# Nanobody design against ribosomal protein bS20

The site on small ribosomal subunit protein bS20, from Bacillota, confronts a binder with mixed chemistry. Its helices carry arginines, lysines and a glutamate among leucines and threonines, and a neighbouring loop presents a tyrosine and a histidine. A binder has to cover this surface while compensating charged and polar groups for the water they lose. All structures and outcomes here come from computation, not measurement.

Target sequence: MANIKSAKKRIKTIDKKTARNLRVKNHVSEAEKAFLAAVNTGDVAEAEQAFKAAEKKLMQAAAKGTYHKNTVSRTVSRLAKRLNSLKENN

Starting nanobody (VHH, 118 residues): DVQLVESGGGLVQPGGSLRLSCVASGLIFDLYDMGWVRQAPGKGLEWVSEIQHDGTAKYADSVKGRFAISRDNAKNTLYLQMNRLKPEDTAVYYCARGETRDGSIDYAGQGTQVTVSS

Structure prediction before any mutation:
């Protein structure tokens, strides 16, 4: 792992990009909310559609550097786990 | 209106305790790892603790055994219980979403001041 100085630089860089990337972050959040709402209604077909949309937005955010690729990978995995749980109960 | 709002800071004597809270609004909380970072006067940011979405917690060596991180996903709230506080714990404490240990932070709060002094 890089020393504390490298970690500090990474945190500051993310903060400086927050205003530039806010639109991307909002689009990701909206897709995630739509997915969670579909899961709560129990509609598997809608949840699958919303999952694909959220995955796409997250992958686009990683490609733009708005989110780190590891954050996106973990988040997509967590969405998939929720979708699979819905399918198993319905 | 995306916000992370820290509270619970204050002035405390060495050996004392404080409990920090962080309430998230307008952002997805329960899918993400959360953490605390701190900044002492005139110093850079230092990672303190991280809790995964499932409750798995990690700590910097300097706070292990003294601090306990927790989360309540139903309330979109992150906590840090700080026990046996030392003067070197004096800092502004920031709540953050992301892989806070690696500095991959996508949201952070404005911070709450913790001062440990006689």

Numbering is sequential along each chain and follows no antibody scheme. In the starting model, binder Asp30 and Asp33 pair with target arginines, while binder Ile28, Leu31 and Tyr32 lie against the helices. Binder Arg97, Ser104 and Asp106 meet the target loop at Tyr67 and His68. Each candidate is made from, and compared with, the best design so far, called the parent.

1. The replacement S104F has a strongly positive predicted effect. Binder Ser104 rests against target His68 alone, whereas phenylalanine extends across Thr66, Tyr67 and His68. A larger, nonpolar side chain probably helps by burying more of this loop. This candidate becomes the parent.

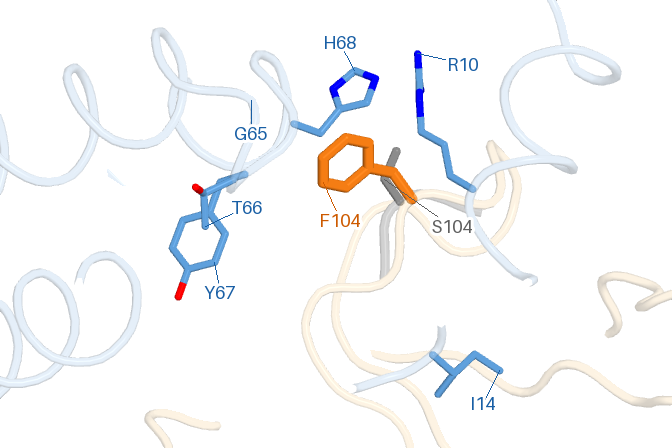
S104F beside target Thr66, Tyr67 and His68, with the old side chain in gray, the new one in orange and target residues in blue. In every panel, a dashed line is a polar contact in that particular model; the text counts only contacts that most of the models share.

2. With I28V and T100L together, the predicted effect is positive. The smaller binder Val28 stays against target Lys33 but gives up Glu32, and neither threonine nor leucine at binder position 100 has a lasting contact with the target. Elsewhere, binder Asp102 gains a hydrogen bond to target His68. That bond may contribute, but neither replacement can be credited separately. Both are carried forward.

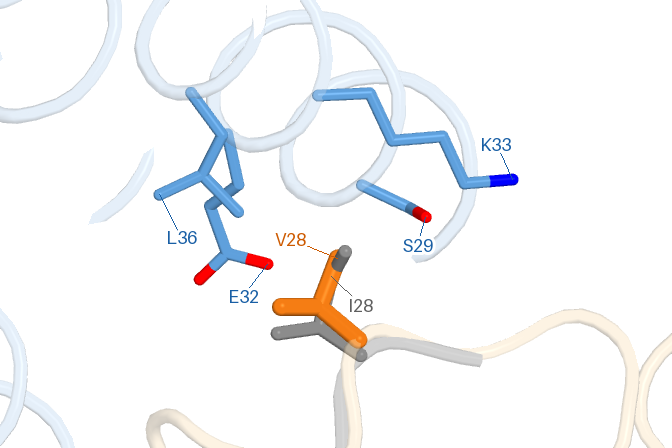
I28V with target Ser29, Glu32, Lys33 and Leu36.

3. For Y32Q, the predicted effect is strongly negative. Binder Tyr32 hydrogen-bonds to target Glu32 and lies against Glu32, Thr71 and Thr75, while glutamine only grazes Arg78. The pose shifts: binder Gly26 and Tyr107 find new hydrogen bonds, but Arg97 and Asp102 lose theirs to the target loop. Glutamine is polar too, yet seems to lack the reach and broad face of the phenol ring. The parent is retained.

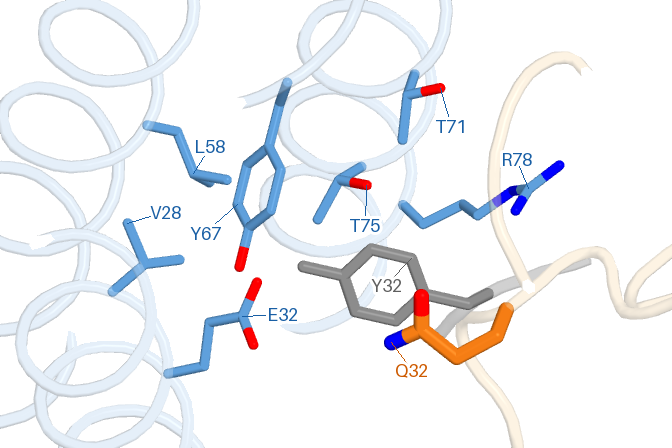
Y32Q among target Glu32, Thr71, Thr75 and Arg78.

4. Combining E99D and D102N gives a large negative predicted effect. Binder Asp99 keeps the salt bridge to target Arg74, but loses glutamate's hydrogen bond to Thr71 and its packing against His68 and Asn70. Binder Asn102 does not maintain the bond to target His68, and binder Phe104 leaves target Thr66 and Tyr67. A looser hold around the loop is a plausible cause, though this candidate cannot separate the replacements. Neither is kept.

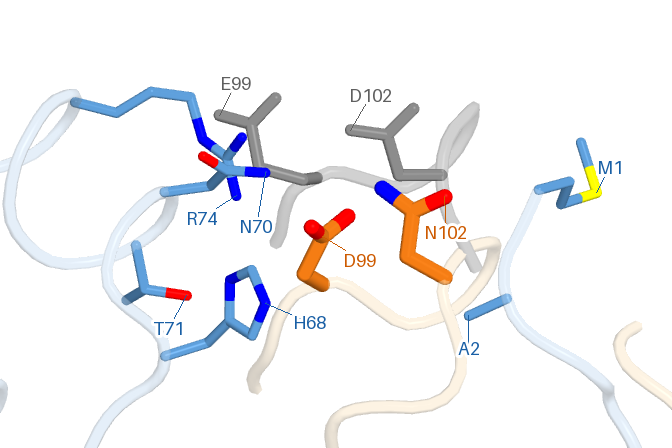
E99D and D102N near target His68, Asn70, Thr71 and Arg74.

5. The predicted effect of L31K is strongly negative. In the parent, binder Leu31 sits against target Glu32 and Leu79, and its backbone hydrogen-bonds to Arg78. The lysine variant cannot be placed reliably, so its contacts are unknown. Giving up a branched hydrophobic group probably hurts, and a positive charge near the target's arginines may add to the cost. Leucine stays.

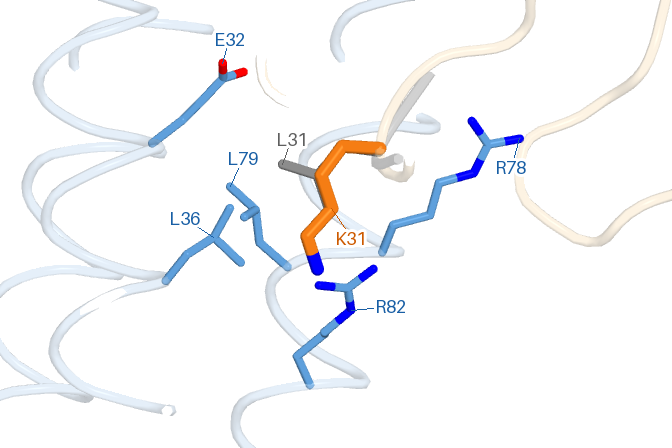
L31K, with the variant laid onto the parent's pose, beside target Glu32, Leu36, Arg78, Leu79 and Arg82.

6. This candidate carries G26D, H53D and F104M, and the predicted effect is positive. Binder Gly26 hardly meets the target, whereas Asp26 forms a salt bridge with Lys33. Binder Asp53 still lies against target Arg78 and exchanges histidine's hydrogen bond for a salt bridge. Binder Met104 covers the same loop residues as phenylalanine. Better charge pairing is a reasonable explanation, although no replacement is tested alone. All three enter the parent.

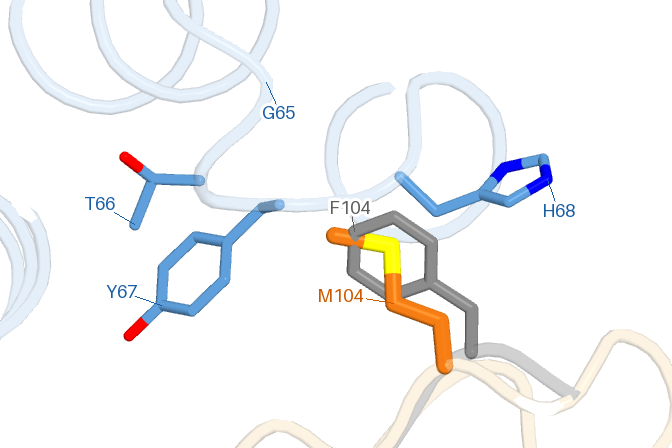
F104M against target Gly65, Thr66, Tyr67 and His68.

7. Together, V28F and D53E have a strongly negative predicted effect. Binder Phe28 retains valine's contacts with target Glu32 and Lys33 and adds Ser29 and Leu36. Binder Glu53 preserves both the packing and the salt bridge with target Arg78. These contacts do not explain the result; the larger side chains may simply fit with more strain. The parent is unchanged.

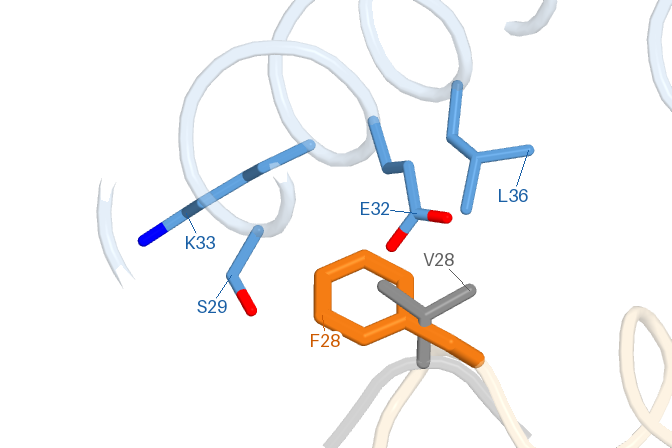
V28F with target Ser29, Glu32, Lys33 and Leu36.

8. E99Q produces a large negative predicted effect. Binder Glu99 rests on target His68 and forms a salt bridge with Arg74, whereas glutamine has only a hydrogen bond to Thr71. The two side chains are nearly the same size, so the comparison suggests that the negative charge matters here. The parent keeps glutamate.

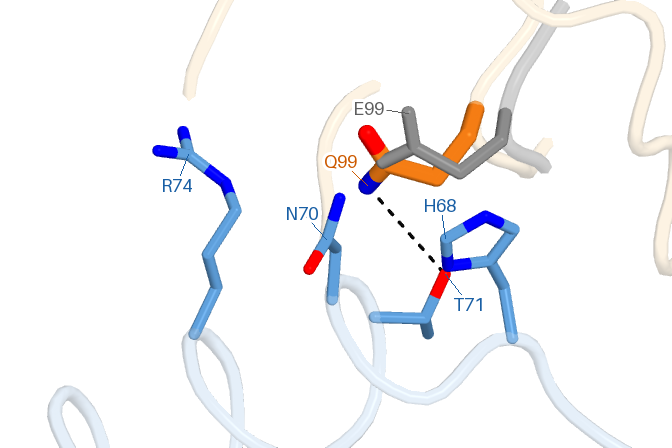
E99Q, with the old binder laid onto the new pose, near target His68, Asn70, Thr71 and Arg74.

9. When Y32S is paired with Y107I, the predicted effect is strongly negative. Binder Ser32 loses tyrosine's contacts with target Glu32, Thr71 and Thr75 and merely brushes Arg78. Binder Ile107 keeps target Lys25 and adds Tyr67. The nanobody moves, bringing its N-terminus onto the target while its Arg97 and Asp102 lose their hydrogen bonds to the loop. The resemblance to candidate 3 points to the missing ring at position 32, without excluding a cost from Y107I. Neither is adopted.

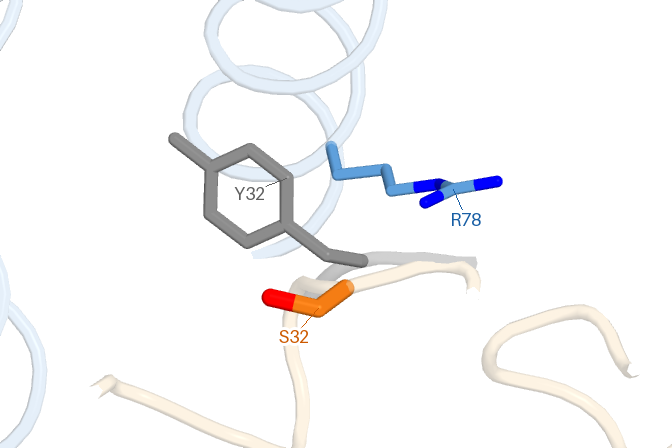
Y32S and target Arg78, with the old binder laid onto the new pose.

10. For L31G, the predicted effect is large and negative. Binder Leu31 in the current parent nestles against target Leu36, Arg78 and Leu79, with a backbone hydrogen bond to Arg78. The glycine variant yields no dependable model of the complex. Since lysine has the same outcome, the loss of leucine's hydrophobic packing is the simplest shared explanation. The parent stands.

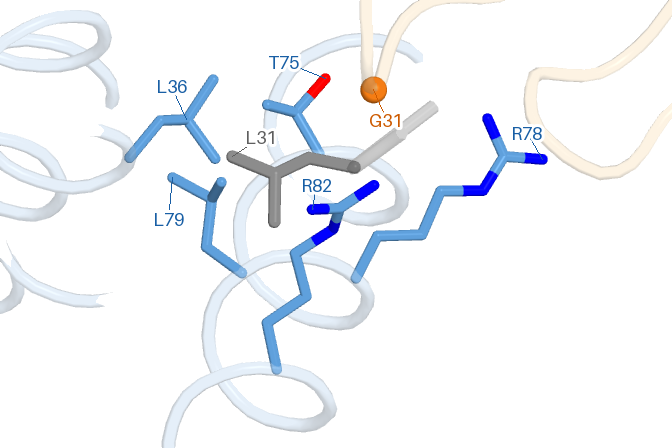
L31G among target Leu36, Thr75, Arg78, Leu79 and Arg82.

11. The pair D26S and D53Y has a strongly negative predicted effect. Binder Ser26 makes no persistent contact in place of the salt bridge to target Lys33. Binder Tyr53 still leans on target Arg78 but cannot pair with its charge, and the pose changes. Removing acids that face basic residues probably accounts for the decline, in unknown shares. Both aspartates remain in the parent.

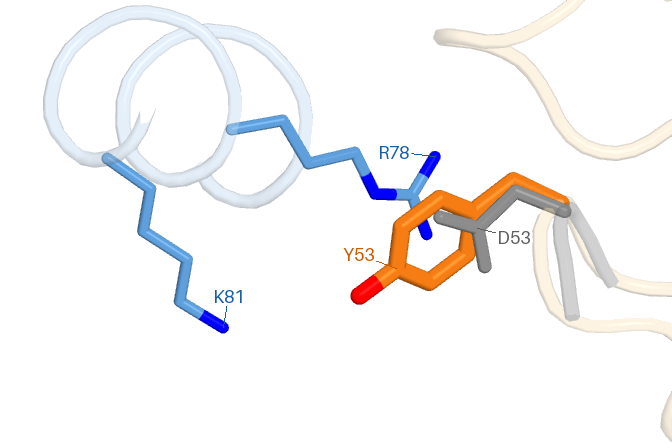
D53Y, with the old binder laid onto the new pose, beside target Arg78 and Lys81.

12. With V28F alone, the predicted effect is strongly negative. Binder Val28 fits against target Glu32 and Lys33, whereas the phenylalanine variant has no trustworthy placement. This replacement is therefore enough to harm the prediction without the D53E that accompanies it in candidate 7. An aromatic ring may be too bulky for a position that accepts valine or isoleucine. Valine is retained.

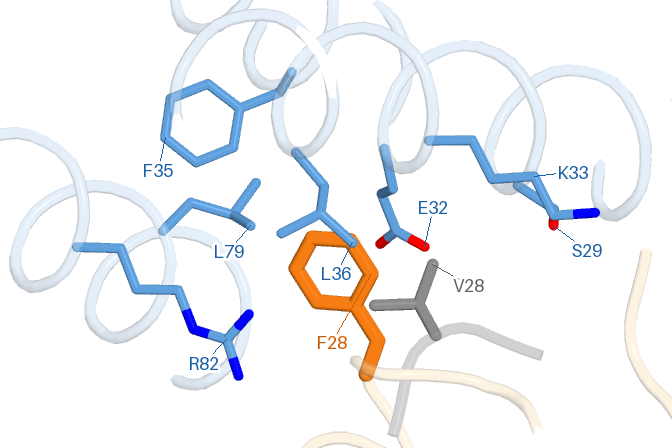
V28F near target Glu32, Lys33, Phe35 and Leu36.

13. D33Y has a large negative predicted effect. Binder Asp33 forms salt bridges with target Arg74 and Arg78, while tyrosine only lies against Arg74. As the pose shifts, binder Ile105 reaches target Ile14, but binder Val28 leaves target Lys33 and binder Leu31 loses its backbone bond to target Arg78. A compact acid shared between the arginines appears to help position the nanobody. The candidate is set aside.

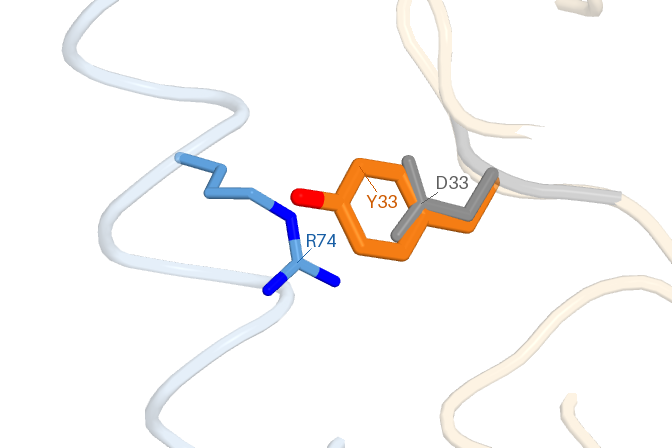
D33Y and target Arg74, with the old binder laid onto the new pose.

14. The combination of Y32H, Q52D and M104Y has a negative predicted effect. Binder His32 keeps the hydrogen bond to target Glu32 and the contact with Thr75, but no longer packs against Glu32 or Thr71. Binder position 52 only skims target Arg78 with either residue. Binder Tyr104 holds target His68 but not Thr66 or Tyr67. Binder Asp30 gains a backbone bond to target Arg82, while binder Asp102 loses its bond to target His68. Thinner packing may be responsible, but no single replacement can be blamed. None is kept.

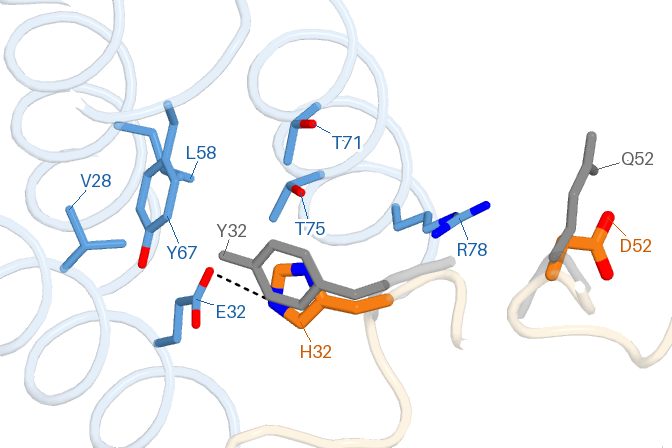
Y32H and Q52D with target Glu32, Thr71, Thr75 and Arg78.

15. The predicted effect of E99D on its own is strongly negative. Binder Asp99 retains the salt bridge to target Arg74 and gains a hydrogen bond to Thr71, but leaves His68. The nanobody settles differently and, despite new contacts elsewhere, its Asp102 and Met104 lose target His68 and Tyr67, respectively. The shorter acid may reach the arginine only at the expense of loop contacts, which also fits candidate 4. Glutamate stays.

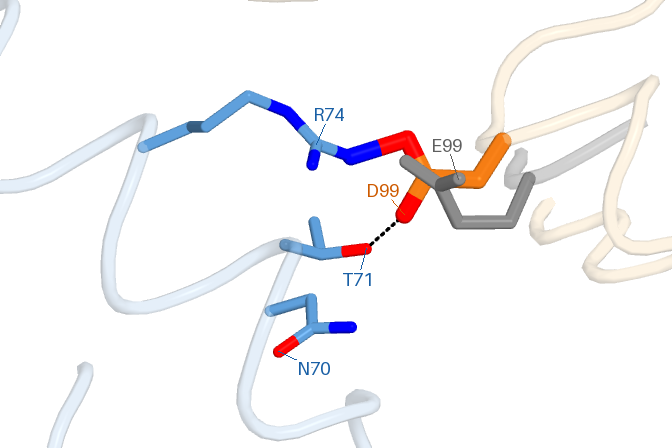
E99D, with the old binder laid onto the new pose, near target Asn70, Thr71 and Arg74.

16. Introducing D26E, D53G and D102G gives a strongly negative predicted effect. Binder Glu26 keeps its charge but loses the salt bridge, scarcely meeting target Lys33. Binder Gly53 gives up the packing and salt bridge with target Arg78, and binder Gly102 loses the hydrogen bond to target His68. Each replacement removes a polar interaction, so any of them could contribute. The parent is unchanged.

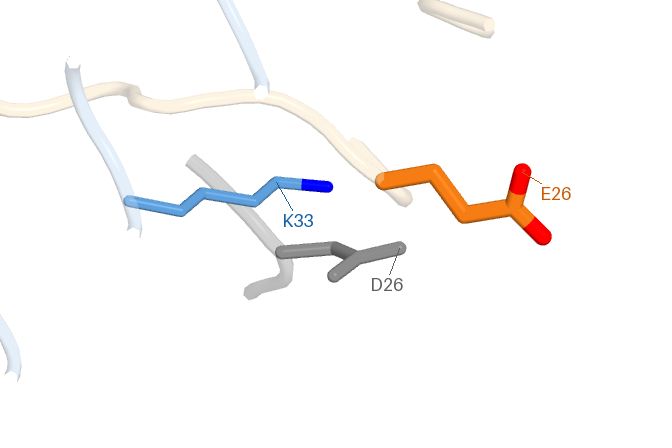
D26E beside target Lys33.

17. For D33E, the predicted effect is strongly negative. Binder Glu33 forms the same salt bridges to target Arg74 and Arg78 as aspartate, and binder Leu45 gains a contact with target Ile11. The contacts offer no explanation, although the extra methylene group might make the geometry less favorable. Aspartate is retained.

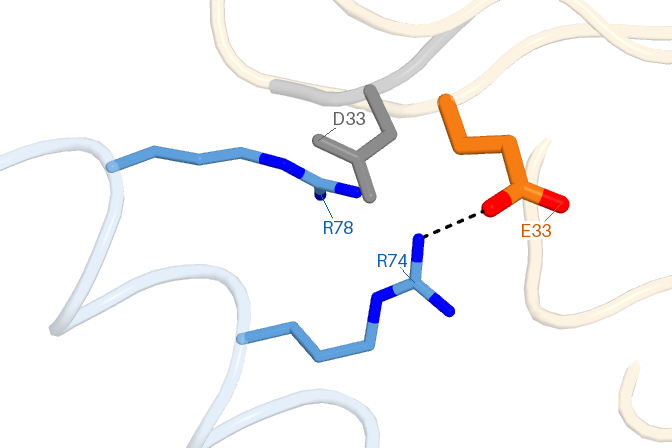
D33E with target Arg74 and Arg78.

The best design overall is candidate 6, which differs from the start by G26D, I28V, H53D, T100L and S104M. Their combined predicted effect is strongly positive, and the interface is modelled with confidence.

Final sequence: DVQLVESGGGLVQPGGSLRLSCVASDLVFDLYDMGWVRQAPGKGLEWVSEIQDDGTAKYADSVKGRFAISRDNAKNTLYLQMNRLKPEDTAVYYCARGELRDGMIDYAGQGTQVTVSS

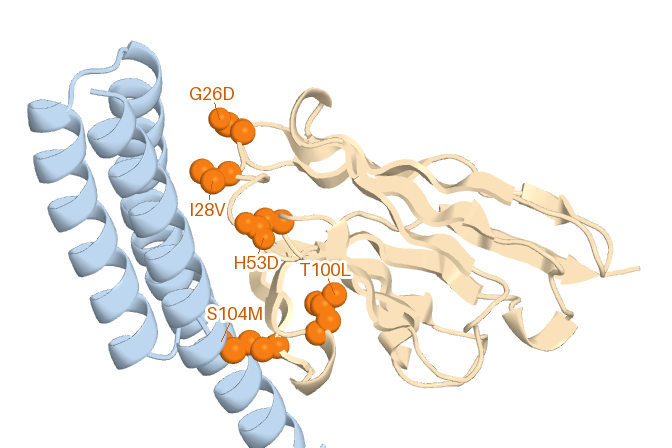
The whole final complex, with the target in pale blue, the binder in pale orange and side chains that differ from the start as orange spheres.

Against this target, the predictions favor acids of the proper length opposite the basic helices. Binder Asp33 pairs with target Arg74 and Arg78, and binder Glu99 with target Arg74. Exchanging aspartate and glutamate at either position is costly even though the salt bridges survive. Binder Asp26 and Asp53 extend the pairing to target Lys33 and Arg78, and binder Asp102 bonds to target His68, though their support comes only from combined replacements. Binder Asp30 pairs with target Arg82 but is never varied.

Among these charges, the predictions favor closely fitted packing. On the binder, that means leucine at 31 for target Leu36 and Leu79, tyrosine at 32 for target Glu32, Thr71 and Thr75, and a compact aliphatic residue at 28. Phenylalanine or methionine at binder position 104 spans the target loop from Thr66 to His68. The changes to avoid in the binder are neutralizing or resizing the acids at 33 and 99, removing the hydrophobic side chain at 31 or the ring at 32, and putting a bulky aromatic at 28.